# Designing a nanobody against triosephosphate isomerase

The target was triosephosphate isomerase from Tubulinosematidae.

Target sequence: MKYCYGNWKLNTSLKLTCMFSETPELKNVELGIAPSYPFIPIFKETLPSQVKIGAQNCSDKLKGAFTGEVSANMLQELEIDFIILGHSERRHVFLENNEIISEKIQICEKMNIKIIYCIGETLDQRNSQKTNEILKEQLNILNSLKNTIIAYEPVWAINTGVAAKKEDVAEAVKFIKENVKHLGNAKVLYGGSVNSKNCNEFTEICDGFLVGNASLTKEFFDIAKSLDN

Starting nanobody, numbered sequentially along the chain: QVQLVESGGGLVQAGGSLRLSCVVSGSLSGVVIEGWYRQAPGKQRELVAAIILRNLTVYVDSVKGRFTISKDNAKKTVYLQMNSLKPEDTADYFCNLQYRLDKRLSVWGQGTQVTVSS

Backbone model:
Amino acid sequence: MKYCYGNWKLNTSLKLTCMFSETPELKNVELGIAPSYPFIPIFKETLPSQVKIGAQNCSDKLKGAFTGEVSANMLQELEIDFIILGHSERRHVFLENNEIISEKIQICEKMNIKIIYCIGETLDQRNSQKTNEILKEQLNILNSLKNTIIAYEPVWAINTGVAAKKEDVAEAVKFIKENVKHLGNAKVLYGGSVNSKNCNEFTEICDGFLVGNASLTKEFFDIAKSLDN
Amino acid sequence: QVQLVESGGGLVQAGGSLRLSCVVSGSLSGVVIEGWYRQAPGKQRELVAAIILRNLTVYVDSVKGRFTISKDNAKKTVYLQMNSLKPEDTADYFCNLQYRLDKRLSVWGQGTQVTVSS
């Protein structure tokens, strides 16, 4: 089973549901998308039932005086299929550290909610030969793989104009799987700049994709088909 | 079995108007989206307009203010009023219904050709 998830980020709009009029039949690929919070109920009603629907985040709080926050139990009432945690933008734009992310992970694990847990090193960390140290630190907050898929997002490939090479991704995926082997057999997605032109380079070295910008068009279906053996 | 029959296409001068109709044969029970799409030669089929969950309407930016999607449930018909037509609107136009069912049923019509001459 391979996974193809779209992270729509701050680009979610109602018309995106209409794209799924041409959803392909996939035999060995789980297809999903994570819209912005306001659209989750609408897309639960309008998307094909085989398309998983996730959230792009949740609060590290369950309830109380935290205006603007959305908790995991609110999302569970909407029957969310997964939650993305630790995304590079949460880490580097919104400054979430491993302690905050760990609290979110523990909440979702306790509630038996599927997690897409994102890890990755910055360019400075890679140039300082600290990639493995950073990834190990990010992986150390995991307590279980029961409901957790790991997404490798090399931040330097997204924000620097430097493309990730197949060999670098394969090395990172191997390192990730070895470092969580005590918890079980990990599923590891590639969350770099995947598109229909480059996706075939990665289909044999990871368990699927966490797709950004290319998930906003029918190109997303071509990427998903590349994983469907 | 649901079938969709589009009509109302044809040749029209730029700046003119056309009204497309899509007559539904079969049940409307469970429909969540009624849509009009178009496909120009050599291009992918693209959304033009849709009605989502009975009353939310969306339009592609290139047709906003010029095209209006509507429906008449009693006649089981979905309409696309196209005003201020441009040569870029030349395409085959397709009606689509999406149903809330296991594995989602998506039903397409065979299309109606719209040609806008300059």

Every structure and binding effect described here was predicted by computation, not measured.

## CDR1 and the base of CDR3

The first variant was I33G+S106L. In the starting binder, I33 packed against target T46, and S106 hydrogen-bonded to the backbone of target S21. The predicted effect was strongly negative. No reliable binding pose emerged, so new contacts could not be assessed. Glycine may have removed useful packing, or leucine may have crowded a small polar site.

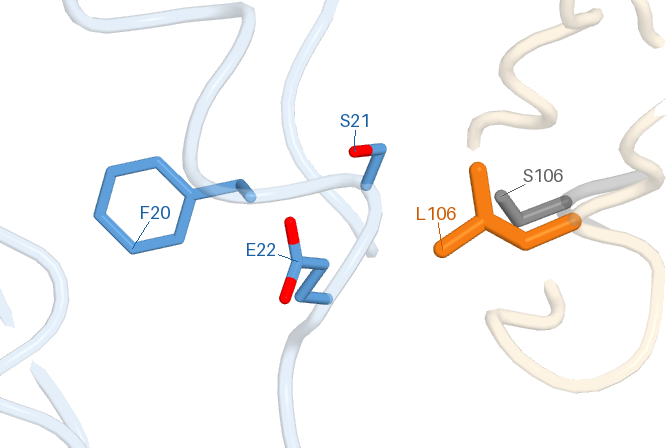
S106L is shown near target F20, S21 and E22, with the old side chain gray, the new one orange and the target residues blue. Here and below, any dashes link polar atoms that lie close in one sampled model; a bond that most other predictions lack is treated as absent in the text.

V32L+S106T changed binder V32, which rested on target T46, along with the same serine beside target S21. Compared with the start, it had a strongly negative predicted effect. The nanobody again could not be placed with confidence. Each mutation added just one carbon, suggesting that at least one site had little spare room.

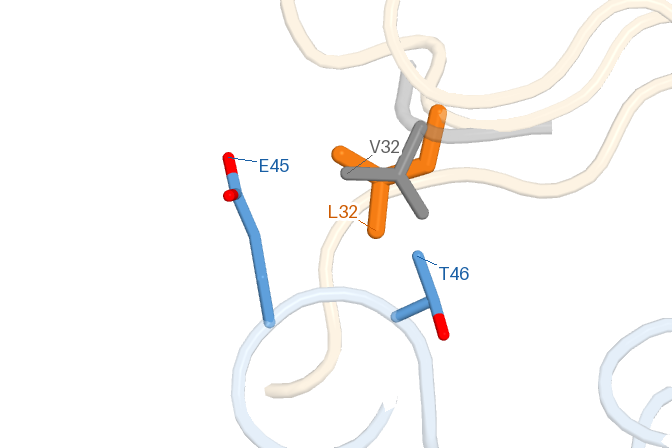
V32L is shown beside target E45 and T46.

## CDR2 and CDR1 against the target helices

R54G+L56I altered CDR2, where R54 had no consistent target contact and L56 packed against target L14. The predicted effect was positive, and this variant became the best design so far. G54 also lacked a steady partner, and I56 only grazed target L14 and I42. Elsewhere, binder I33 gained packing on target T17, and binder L47 on target K15. A more flexible loop may have let the surfaces settle together, although neither mutation was tested alone.

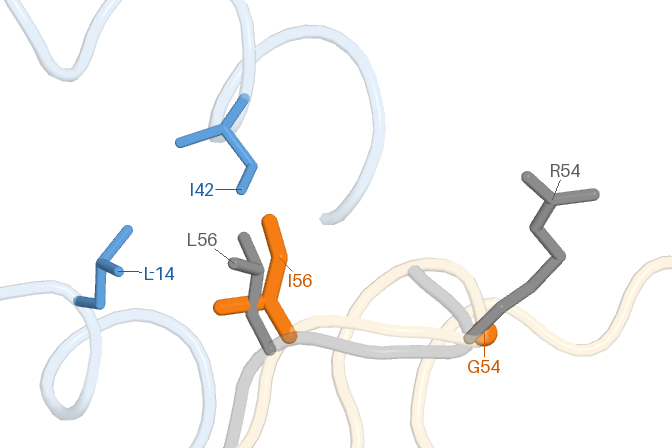
R54G+L56I is shown with target L14 and I42.

V32L+I33R replaced two CDR1 residues: V32, on target T46, and I33, which now lay against target T17 and C18. Relative to the best design so far, the predicted effect was negative. Both new residues kept that packing, and R33 added a hydrogen bond to the target T17 backbone. Binder K103 also reached target K44, E45 and P48, while binder Q98 lost contact with target S21. The cost of fitting larger side chains, one of them charged, may have outweighed the gains.

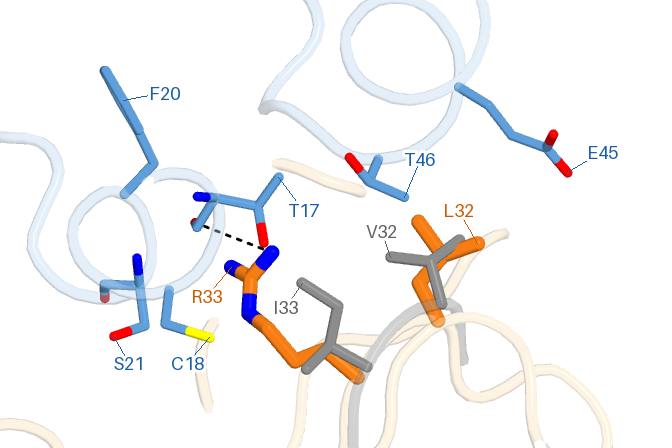
V32L+I33R is shown with target T17, C18, S21 and T46.

## CDR3 and the target loop around P48

In Q98Y+L101M, the original Q98 packed against target S21, whereas L101 had no steady partner on the target. This pair had a negative predicted effect. Y98 retained target S21 and reached target P48, while binder R100 gained packing on target E45 and binder R104 engaged target T23. These added contacts did not explain the decline.

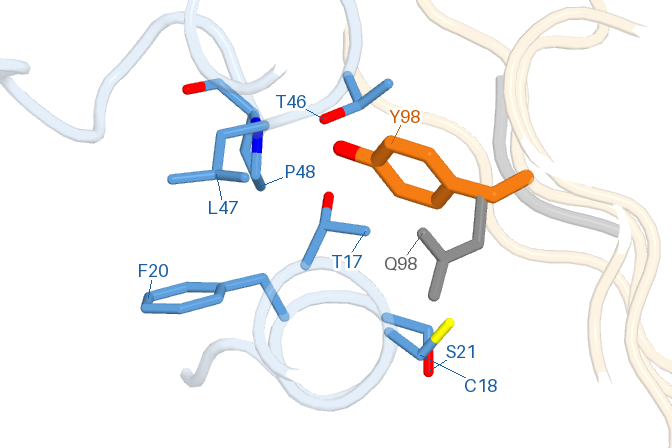
Q98Y is shown among target F20, S21, T46 and P48.

R100K+R104Y exchanged two CDR3 arginines. R100 formed a salt bridge with target E45, and R104 by now only brushed target Q50. The effect was predicted to be positive, so both mutations were carried forward. K100 hydrogen-bonded to the backbones of target K44 and L47 and packed on the latter, while Y104 lay against target L47 and P48. Lysine can donate hydrogen bonds to exposed carbonyls, and aromatic rings pack well on proline, so either or both could have improved the fit.

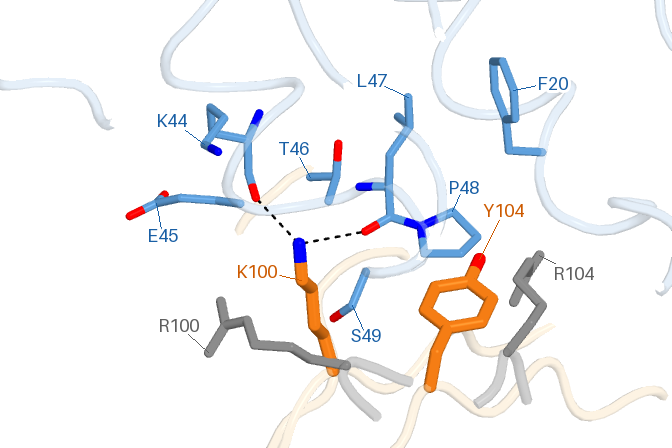
R100K+R104Y is shown with target F20 and the stretch from K44 to S49.

Q98H+Y104V replaced the binder glutamine on target S21 and the new tyrosine on target L47 and P48. A negative predicted effect followed. H98 hydrogen-bonded to the target T46 backbone and touched target P48. V104 kept only the proline contact, and binder K100 also stopped packing on target L47. Poorer coverage of that leucine was a plausible cause.

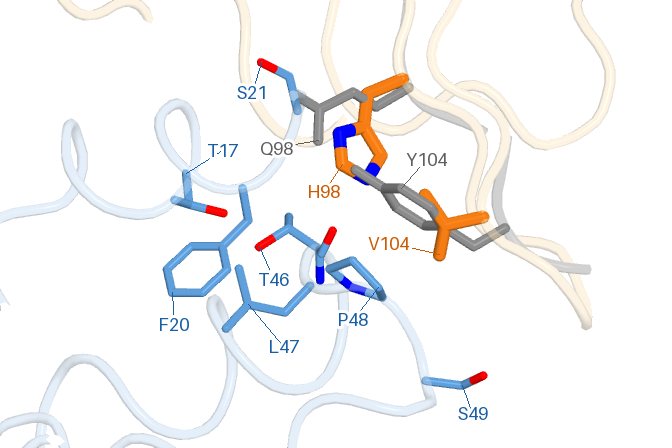
Q98H+Y104V is shown near target S21, T46, L47 and P48.

## CDR2 positions paired with CDR3 position 100

Y59Q+K100Y changed binder Y59, whose backbone hydrogen-bonded to target K15, and binder K100, which bonded to the backbones of target K44 and L47. The predicted effect was negative. Q59 preserved its hydrogen bond, as a main-chain interaction often allows. Y100 packed on target E45 and S49 but made neither of the lysine's bonds, which may have been the more important loss.

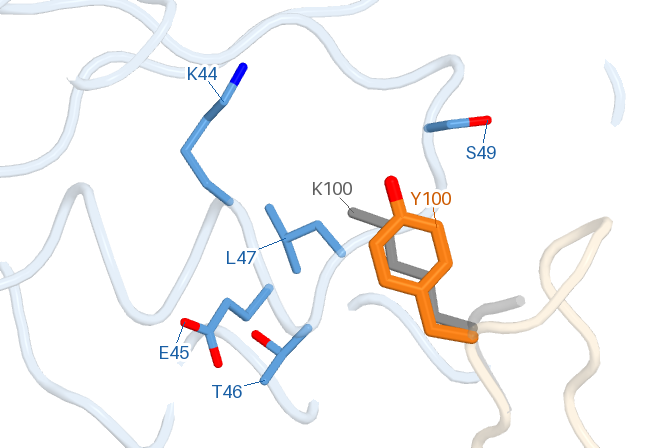
K100Y is shown with target K44, E45, L47 and S49.

I52H+K100Y combined the same lysine replacement with a mutation of binder I52, which packed against target L14 and T17. Here the predicted effect was strongly negative, and no dependable pose was obtained. Since K100Y had fared less badly alongside Y59Q, a polar histidine beside target L14 probably added to the penalty.

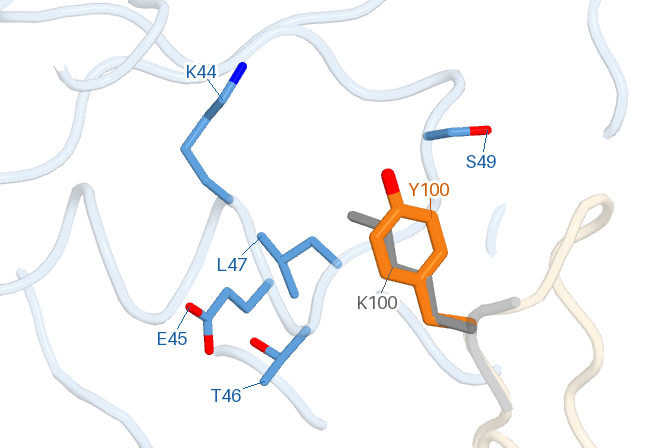
K100Y is shown alongside the target segment from K44 to L47, and S49.

## Position 52 and its CDR1 neighbors

V32Y+I52V enlarged the binder residue on target T46 and shortened the one on target L14 and T17. Together they had a strongly negative predicted effect. Y32 kept its packing and bonded to the target T46 backbone, but V52 only skimmed target T17, I42 and T46. Binder I33 lost its packing on target T17 and T46, despite new contacts made by binder V58 and K100. A bulky ring together with a shortened side chain may have kept the surfaces from meeting closely.

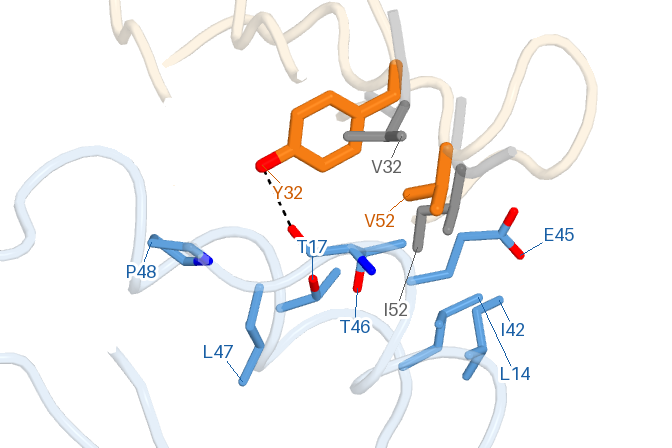
V32Y+I52V is shown with target L14, T17, I42 and T46.

I33V+I52L changed two binder isoleucines, I33 on target T17 and T46, and I52 on target L14 and T17. The predicted effect was about neutral, and the variant was not adopted. V33 made only glancing contacts, whereas L52 kept both partners. Binder V58 gained packing on target L14, and binder K100 lost it on target L47. These modest aliphatic changes may have roughly balanced out.

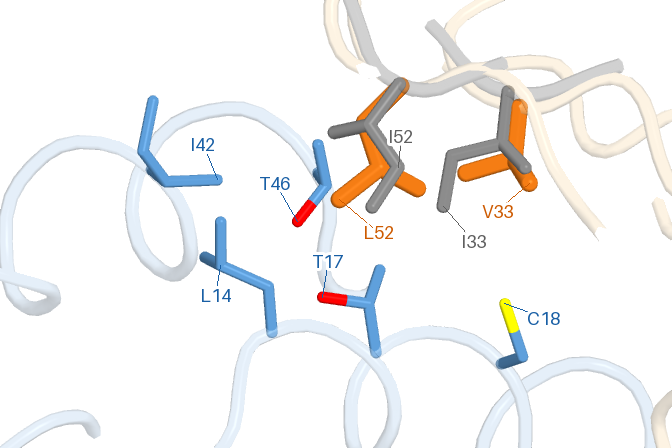
I33V+I52L is shown with target L14, T17, C18 and T46.

## CDR3 beside the contact surface

Y99L+L101N replaced the residues flanking binder K100, neither of which touched the target consistently. Its predicted effect was positive, making it the best design so far. L99 and N101 made no steady contacts either, and binder I52 lost its packing on target T17. The contacts therefore offered no explanation, though a change in the preferred shape of CDR3 was possible.

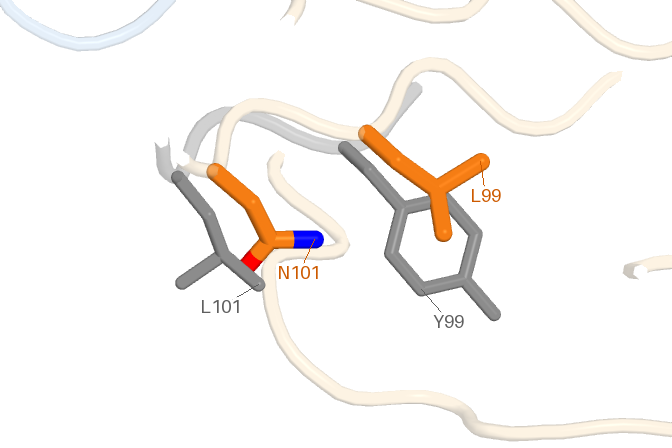
Y99L+L101N is shown, with no target residue near enough to be drawn.

## Position 53 and the target helix around T46

L53F+Y104F introduced two phenylalanines. Binder L53 had packed against target I42, E45 and T46, while Y104 lay on target L47 and P48 and now also hydrogen-bonded to the target F20 backbone. The predicted effect proved strongly negative. Both rings kept the earlier packing partners, and binder I33 and I52 gained contacts, but the bond to target F20 disappeared. Loss of the tyrosine hydroxyl, extra bulk at position 53, or both could have been responsible.

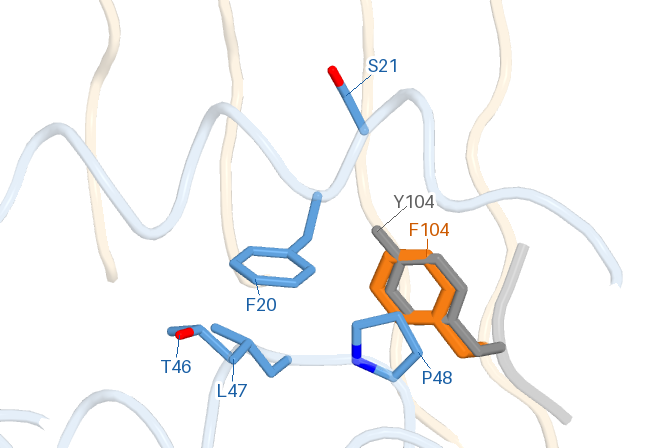
Y104F is shown with target F20, L47 and P48.

V32H+L53K placed polar side chains where binder V32 touched target T46 and binder L53 touched target I42, E45 and T46. The result was a large negative predicted effect. Both kept their packing, with H32 adding a hydrogen bond to the target T46 backbone and K53 a salt bridge to target E45. Binder I52 reached target I42, but binder W108 lost target E22. The new bonds may not have repaid the cost of stripping water from these polar groups.

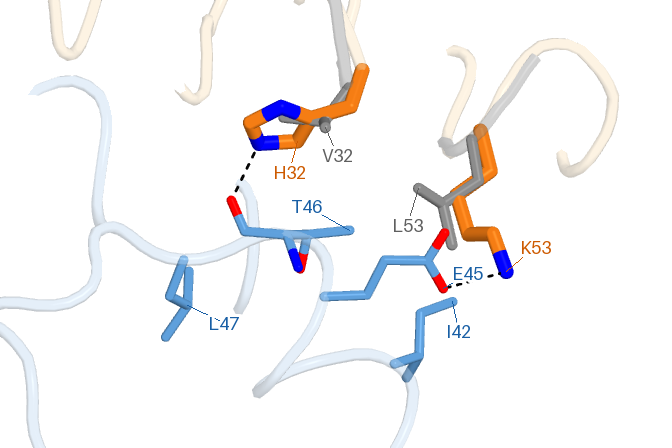
V32H+L53K is shown against target I42, E45, T46 and L47.

## The CDR2 and CDR3 flanks

I52L+D102S changed binder I52, then packed on target L14, and binder D102, which had no regular target contact. The pair was negative in its predicted effect. L52 packed on target T17 instead, binder I33 moved from target T17 to C18, and binder V58 picked up target L14. S102 found no steady partner. Because I52L had earlier appeared in a neutral variant, the decline could have reflected D102S or the leucine's different surroundings.

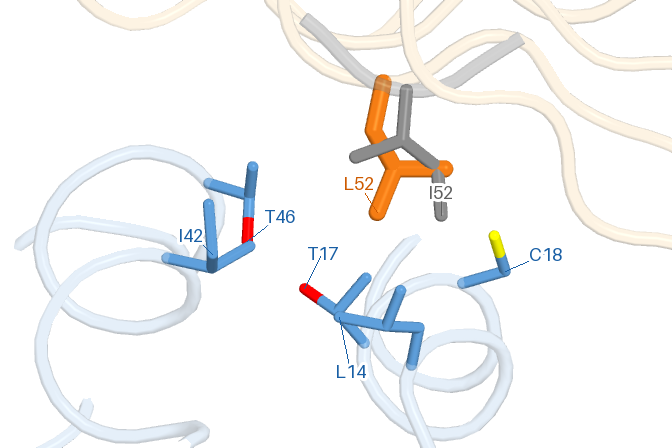
I52L is shown among target L14, T17, C18 and I42.

Y59L+Y104A replaced two binder tyrosines. Y59 bonded through its backbone to target K15, and Y104 engaged target F20, L47 and P48. The predicted effect was negative. L59 scarcely reached target K15, A104 packed on target T23 instead, and binder W108 lost target E22. Removing the ring from the target loop may have shifted the interface, although Y59L could also have contributed.

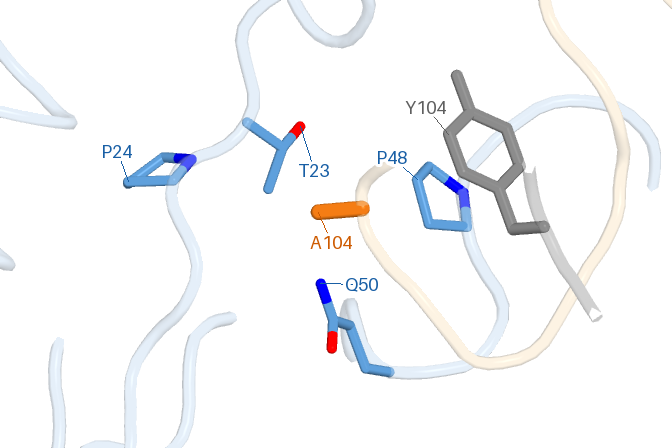
Y104A is shown near target T23, P24, P48 and Q50, with the old binder overlaid on the new pose.

I56L+N96A restored the starting leucine in CDR2 and shortened a CDR3 residue. I56 had only light contact with target L14 and I42, as did N96 with target S21. The predicted effect was essentially neutral, and the best design so far was retained. L56 packed on target L14, binder I33, I52 and V58 gained contacts, and A96 had no steady partner. However, binder Y37 lost its hydrogen bonds to target C18 and S21, and binder L47 left target K15, perhaps cancelling the gains.

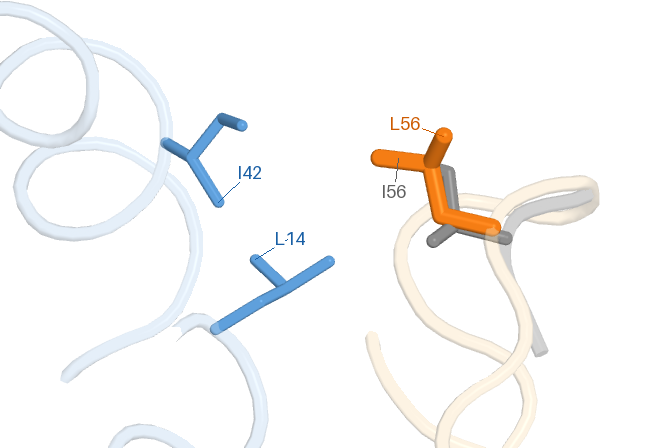
I56L is shown beside target L14 and I42.

## The interface as a whole

The best design overall carried R54G+L56I+Y99L+R100K+L101N+R104Y. Relative to the start, the predicted effect was strongly positive, although the modelled interface was only moderately certain.

Final sequence: QVQLVESGGGLVQAGGSLRLSCVVSGSLSGVVIEGWYRQAPGKQRELVAAIILGNITVYVDSVKGRFTISKDNAKKTVYLQMNSLKPEDTADYFCNLQLKNDKYLSVWGQGTQVTVSS

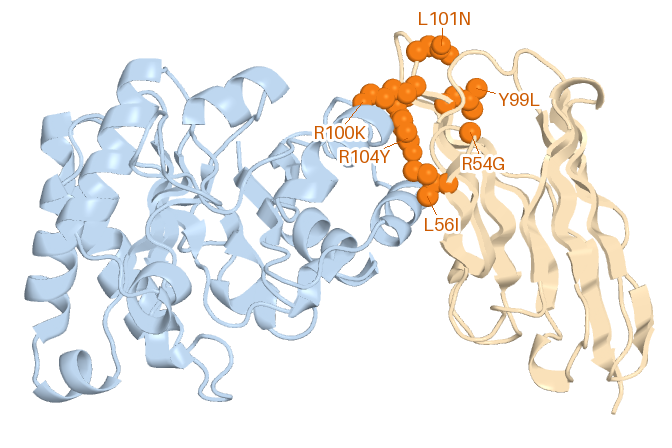
The whole final complex is shown with the target pale blue, the binder pale orange and the side chains that differ from the start as orange spheres.

Against the target helices, the predictions favored aliphatic binder residues of moderate size: V32 on target T46, I33 on target T17, I52 on target L14, and L53 on target I42, E45 and T46. In CDR3, they favored lysine at 100 to reach the backbones of target K44 and L47, and tyrosine at 104 to cover target L47 and P48 while bonding to target F20. The polar binder residues Q98 and S106 remained against target S21.

The unmutated framework supplied much of the remaining interface, with Y37 on target C18 and S21, R45 on target E22 and K218, and W108 on target S21 and E22. Target K15 met binder L47, V58, the Y59 backbone and the acidic D61, though it also lay near the like charge of binder K64.

The predictions disfavored variants that enlarged binder position 32, put glycine or arginine at 33, introduced polar or aromatic groups at 52 or 53, or replaced Q98, K100, Y104 or S106. Because mutations came in pairs, these single-position preferences remained inferences. Extra hydrogen bonds or salt bridges did not ensure better predicted binding, and the favored designs kept the central aliphatic packing while adjusting the loop residues around it.